Scientist: The target is a Haloferax glutaredoxin: MADEQPAITLYRLQACPFCERVVRTLDEQGLAYQSRFVEPMHSDRNVVKRVSGKRSVPAIVDDNTGVTMSESANIVDYLEHTYGEGA

The starting nanobody, numbered sequentially rather than by an antibody scheme, is: QVQLVESGGGLVQPGGSLRLSCAASGFTSFILYMGWYRQAPGKQRELVARFYFGYGTDYADSVKGRFTISGDNAKNTVYLQMNSLKPEDTAVYYCNAEEYTEHSDEPGPEYWGQGTQVTVSS

Predicted complex (target, then binder):
């Protein structure tokens, strides 16, 4: 069947170290994902607001599990528990 | 303690140039943007230019083509190159910055420098 998109989407700001923390974890675990960069001004972050309920980033949507979450520490813990060795 | 320190203001003749600098220190998180506002006596403070780290720049229409903002991430510093200065550019110029944190769904705090005077007079 045609495969359109990676199951994991990361909403992020460019040059944001919180977002880069999540990127490092995704890369270390060999997970496919796509990035969606949000607008820098808070009032313009409409897409991530609709998806996660917040204008903050990083935020992920994982279509494998149905999980949506925000905050880099939460996301790293989620990825390690869900996809890490022994998961 | 967050600090923004401006320098580079002064007195110039019409058509002259100045270069303003703003150095940031004491930030504990990501700086979303740094920029410059100006305020002439009896007028509202207005945006001049804004530098978004990683994205680009904004300029007020009145300064497009004459002013250039640039940034140096390694020094947490932005610069405003002001060319073709006019008497209308006379104002106190304030550096400003917004900090970003992932822990709040509110806009991050804004910080302001003490200002540097630019006077354009024949």

Where does it sit?

Colleague: Over the target's L13 to F18, P40 to H42, K54 to P58, E71 and S72. All structures and binding changes here are computed, not measured. Each mutant faces the reference, the best design so far.

Scientist: In CDR1, F30 rests on target A15, C16 and P17. What does F to I at position 30 do?

Colleague: Predicted binding suffers badly, and no reliable pose emerges. A branched chain probably covers this patch less well than a flat ring.

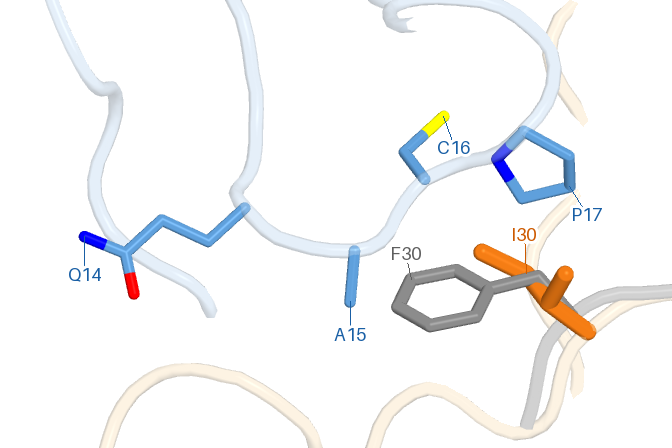
F to I at position 30 near target A15, C16 and P17, with the old side chain gray, the new orange and the target blue. Only one of the repeated predictions is pictured each time, with dashes for its possible hydrogen bonds; the discussion ignores those that don't recur across predictions.

Scientist: CDR3's Y100 contacts target L13, C16, F18 and V57, hydrogen-bonding to V57's backbone. Y to W at position 100?

Colleague: Decline, as predicted. The placement is uncertain, but the double ring may be too bulky here.

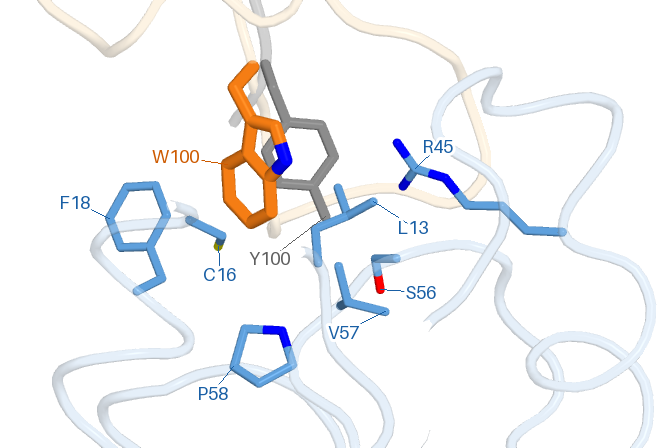
Y to W at position 100, beside target L13, C16, F18 and V57.

Scientist: Neighbouring H103 hydrogen-bonds to target E71. How would you classify Y to S at position 100 with H to E at position 103?

Colleague: Strongly affinity-reducing in the model, without a dependable pose. Serine gives up the ring and glutamate may repel E71; either could be responsible.

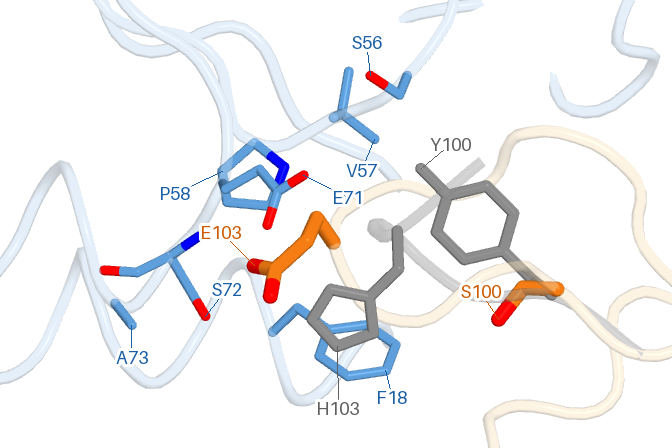
Y to S at position 100 and H to E at position 103, laid onto the reference pose near target F18, V57 and E71.

Scientist: Back at the target's A15 to P17 patch, is F to T at position 30 neutral?

Colleague: No, it's predicted to be detrimental. The pose is unresolved, though small, polar threonine seems a poor replacement for an aromatic face.

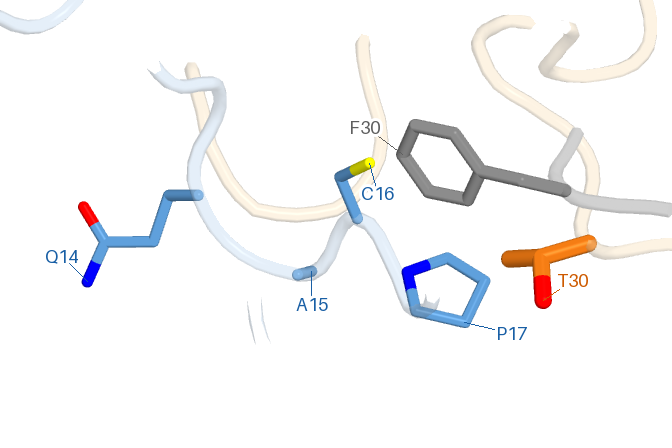
F to T at position 30, beside target A15, C16 and P17.

Scientist: In CDR3, E102 contacts target F18, P58 and E71 and hydrogen-bonds to S72's side chain and backbone; E106 grazes target H42. Does binding survive E to Y at both positions 102 and 106?

Colleague: No, it's expected to weaken sharply, with no trustworthy pose. Losing the S72 bonds could explain that, but the substitutions can't be separated.

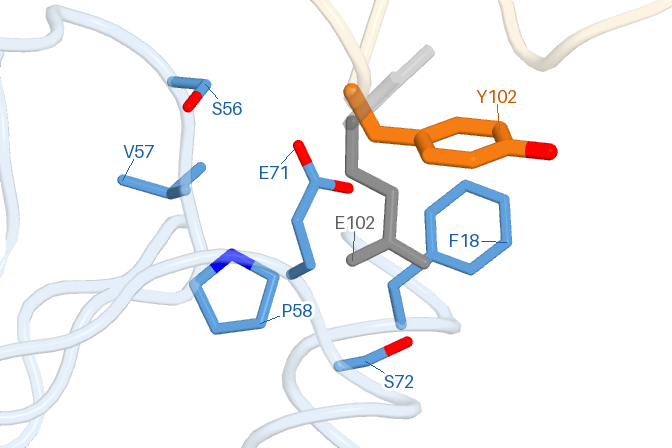
E to Y at position 102, near target F18, P58, E71 and S72.

Scientist: And E to P at position 102 alone: good idea or bad?

Colleague: Bad; predicted binding drops. The pose is again unclear, but proline's side chain can't hydrogen-bond to target S72 and may distort the loop.

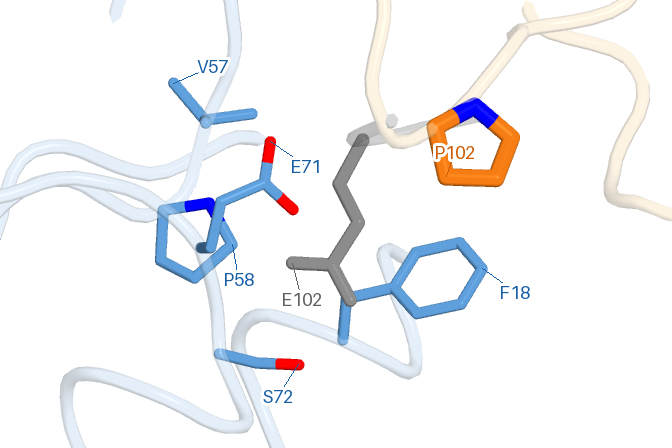
E to P at position 102, near target F18, E71 and S72.

Scientist: CDR2's G54 brushes target Q14 and A15. What about G to S at position 54, with Y to F at position 100, the ring by target V57?

Colleague: Predicted binding improves, making this the reference. S54 meets target L13 and Q14, while the binder's Y55 loses its hold on both. F100 keeps the ring's packing without the V57 hydrogen bond, so that bond looks dispensable. Neither substitution can take sole credit.

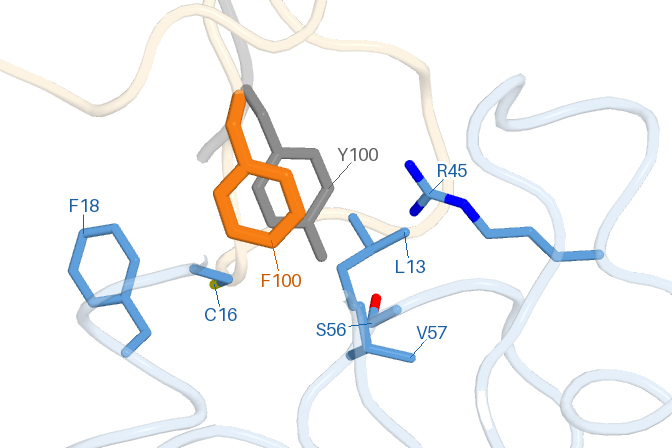
Y to F at position 100, among target L13, C16, F18 and V57.

Scientist: CDR3's S104 lightly touches target H42 and S56. A verdict on S to R at position 104?

Colleague: Improvement, by prediction, so it carries forward. R104 only skims target E71, but the binder's D105 and the backbone of its E106 gain hydrogen bonds to target H42. The benefit may come indirectly, through the loop's shape.

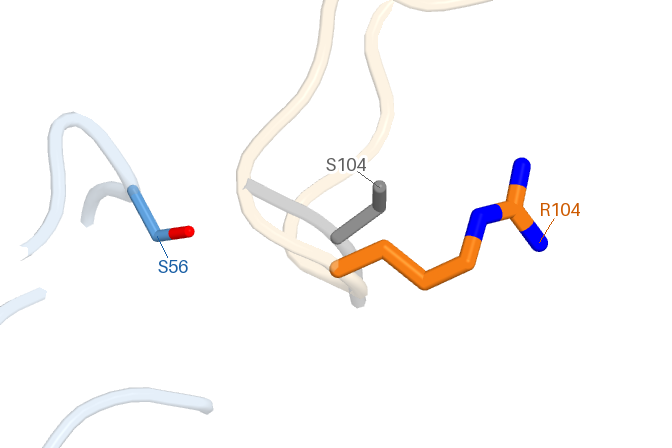
S to R at position 104, with target S56.

Scientist: S54 now leans on target L13. D105 lies against target K54, hydrogen-bonding to H42 and R55's backbone. Classify S to N at position 54 with D to G at position 105.

Colleague: Heavily affinity-reducing, as computed. N54 only grazes target Q14 and A15. G105 makes backbone hydrogen bonds to target H42 and S56 but loses K54 and R55. Removing an acid from that basic stretch may hurt, though position 54 could contribute too.

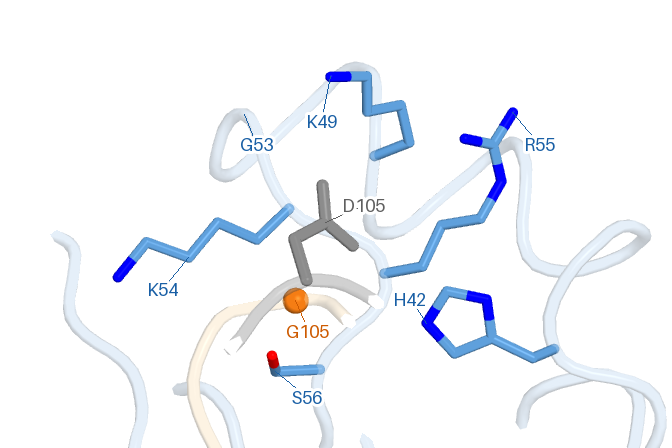
D to G at position 105, near target H42, K54, R55 and S56.

Scientist: CDR2's Y52 covers target P40 and M41. Is Y to W at position 52 neutral?

Colleague: No, the model finds it very detrimental. W52 keeps both contacts, but the binder's Y33 and R50 lose target M41, and its F30 loses A15. The larger ring may displace its neighbours.

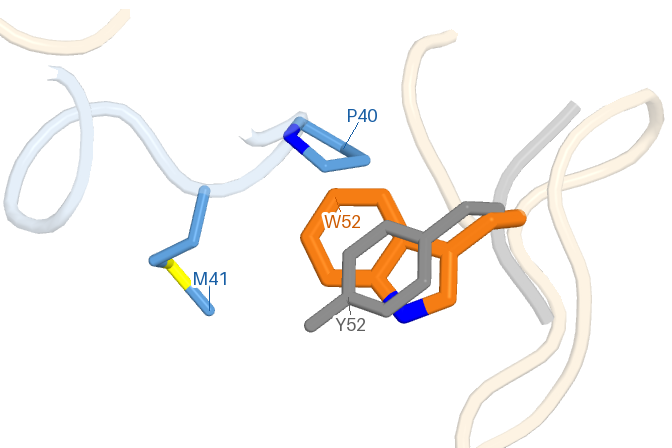
Y to W at position 52, against target P40 and M41.

Scientist: F30 still lies on target A15, C16 and P17. Does this reference survive F to I at position 30 intact?

Colleague: No, predicted binding again weakens greatly, with no settled pose. The substitutions elsewhere apparently don't make up for that ring.

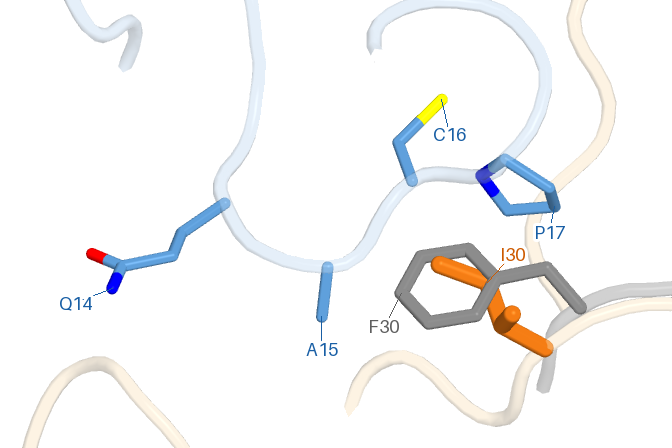
F to I at position 30, near target Q14 to P17.

Scientist: Returning to target P40 and M41, is Y to I at position 52 a good idea?

Colleague: A bad one; modelled binding plunges. I52 reaches both, but contacts shift: the binder's R50 leaves target M41, and its S54 trades L13 for a hydrogen bond to Q14's backbone. With tryptophan also disfavoured, tyrosine's particular shape seems to matter.

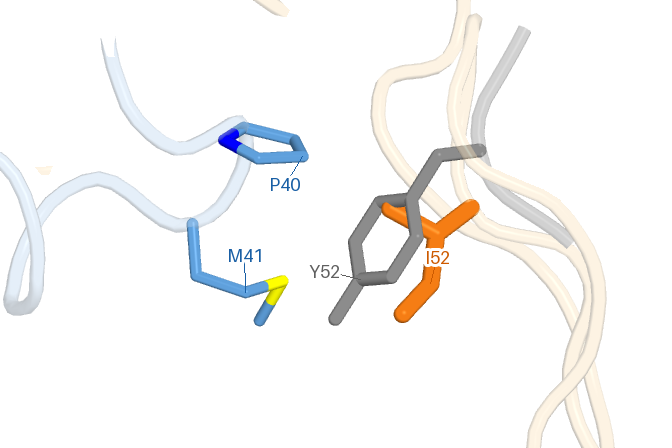
Y to I at position 52, against target P40 and M41.

Scientist: CDR1's Y33 contacts target M41, and CDR3's P107 contacts target H42. What follows from Y to S at position 33 with P to H at position 107?

Colleague: Predicted binding suffers severely. S33 makes no lasting contact, H107 hardly reaches H42, and the binder's L32 and R50 lose P40 and M41 respectively. Thinner coverage there is a likely cause, though neither substitution is isolated.

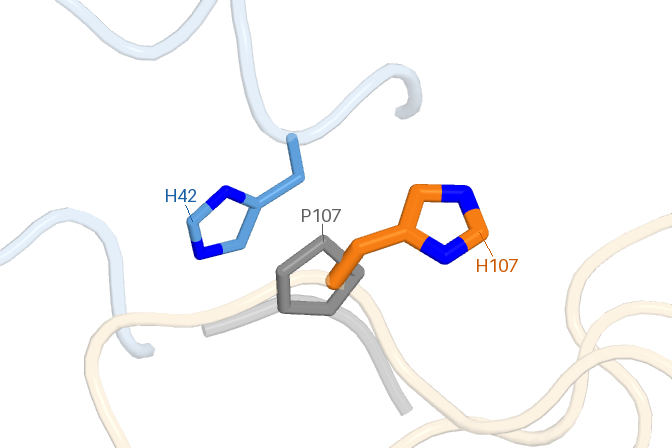
P to H at position 107, beside target H42.

Scientist: CDR1's L32 sits on target P40. L to M at position 32?

Colleague: Decline, and a steep predicted one. M32 keeps P40 and adds target L13, and the binder's Y55 regains L13 and Q14, while its F30 loses A15 and S54 loses L13. These mixed changes don't explain the drop.

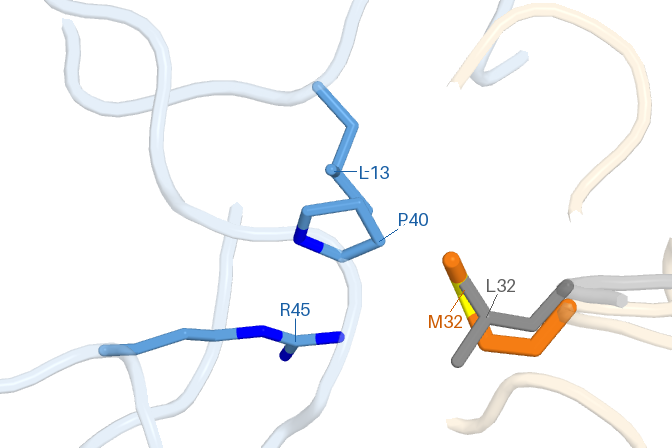
L to M at position 32, near target L13 and P40.

Scientist: How would you classify F to W at position 30, over target A15, C16 and P17?

Colleague: Affinity-enhancing in the prediction, and it becomes the reference. W30 retains all three and adds target L13, while the binder's Y55 regains Q14. A broader aromatic face probably suits this patch, consistent with the isoleucine and threonine results.

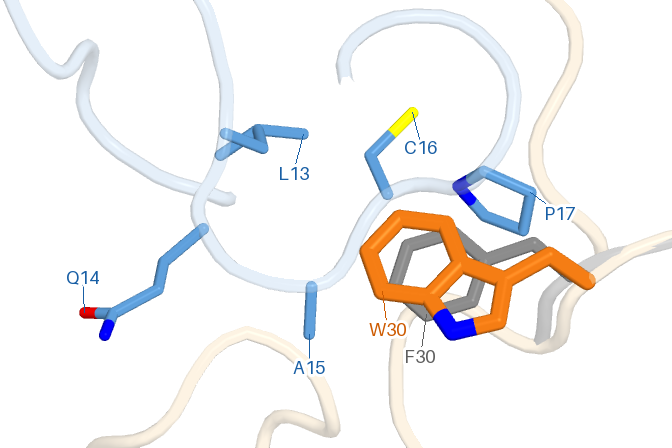
F to W at position 30, near target L13, A15, C16 and P17.

Scientist: S54 still touches target L13. Is S to Y at position 54 neutral?

Colleague: No, it's expected to be highly detrimental. Y54 contacts target A15 instead, and the binder's Y55 picks up P40. The space beside L13 may suit only a small residue.

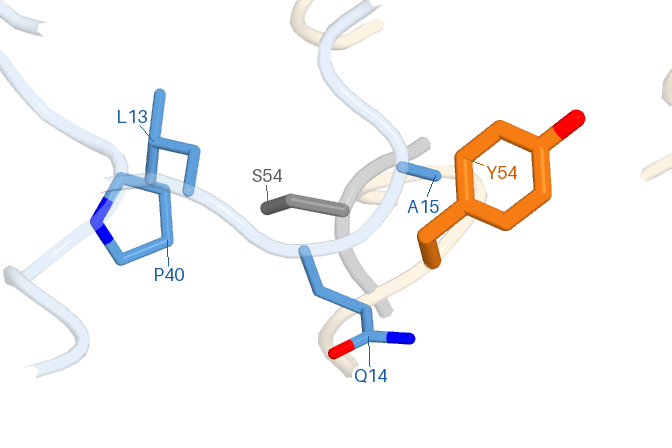
S to Y at position 54, near target L13, Q14 and A15.

Scientist: Which design comes out best?

Colleague: The one carrying W30, S54, F100 and R104, predicted to bind far better than the start, with a confidently modelled interface: QVQLVESGGGLVQPGGSLRLSCAASGFTSWILYMGWYRQAPGKQRELVARFYFSYGTDYADSVKGRFTISGDNAKNTVYLQMNSLKPEDTAVYYCNAEEFTEHRDEPGPEYWGQGTQVTVSS

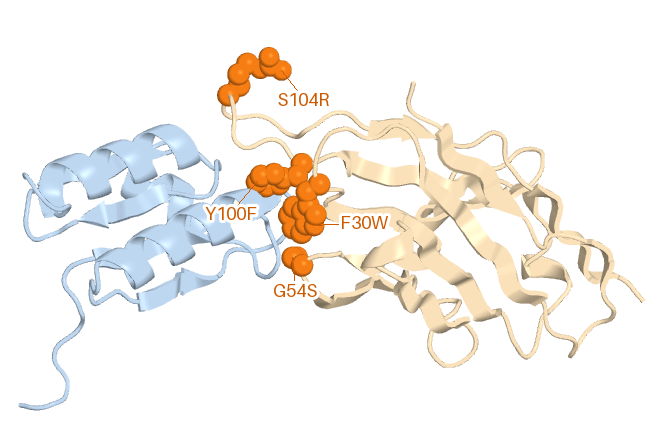
The final complex, with the target pale blue, the binder pale orange and side chains differing from the start as orange spheres.

Scientist: So what does this target want?

Colleague: The predictions favour aromatics around target L13 to F18: tryptophan at binder position 30, a single ring at 100, and small serine nearby at 54. They favour keeping L32, Y33 and Y52 over target P40 and M41. In CDR3, they favour E102 bonding to target S72, H103 to E71, and D105 and P107 at H42, with R104 apparently supporting the loop. Support for Y33, H103, D105 and P107 comes only from paired substitutions.

They disfavour isoleucine or threonine at 30, methionine at 32, tryptophan or isoleucine at 52, bulk at 54, tryptophan at 100 and proline at 102.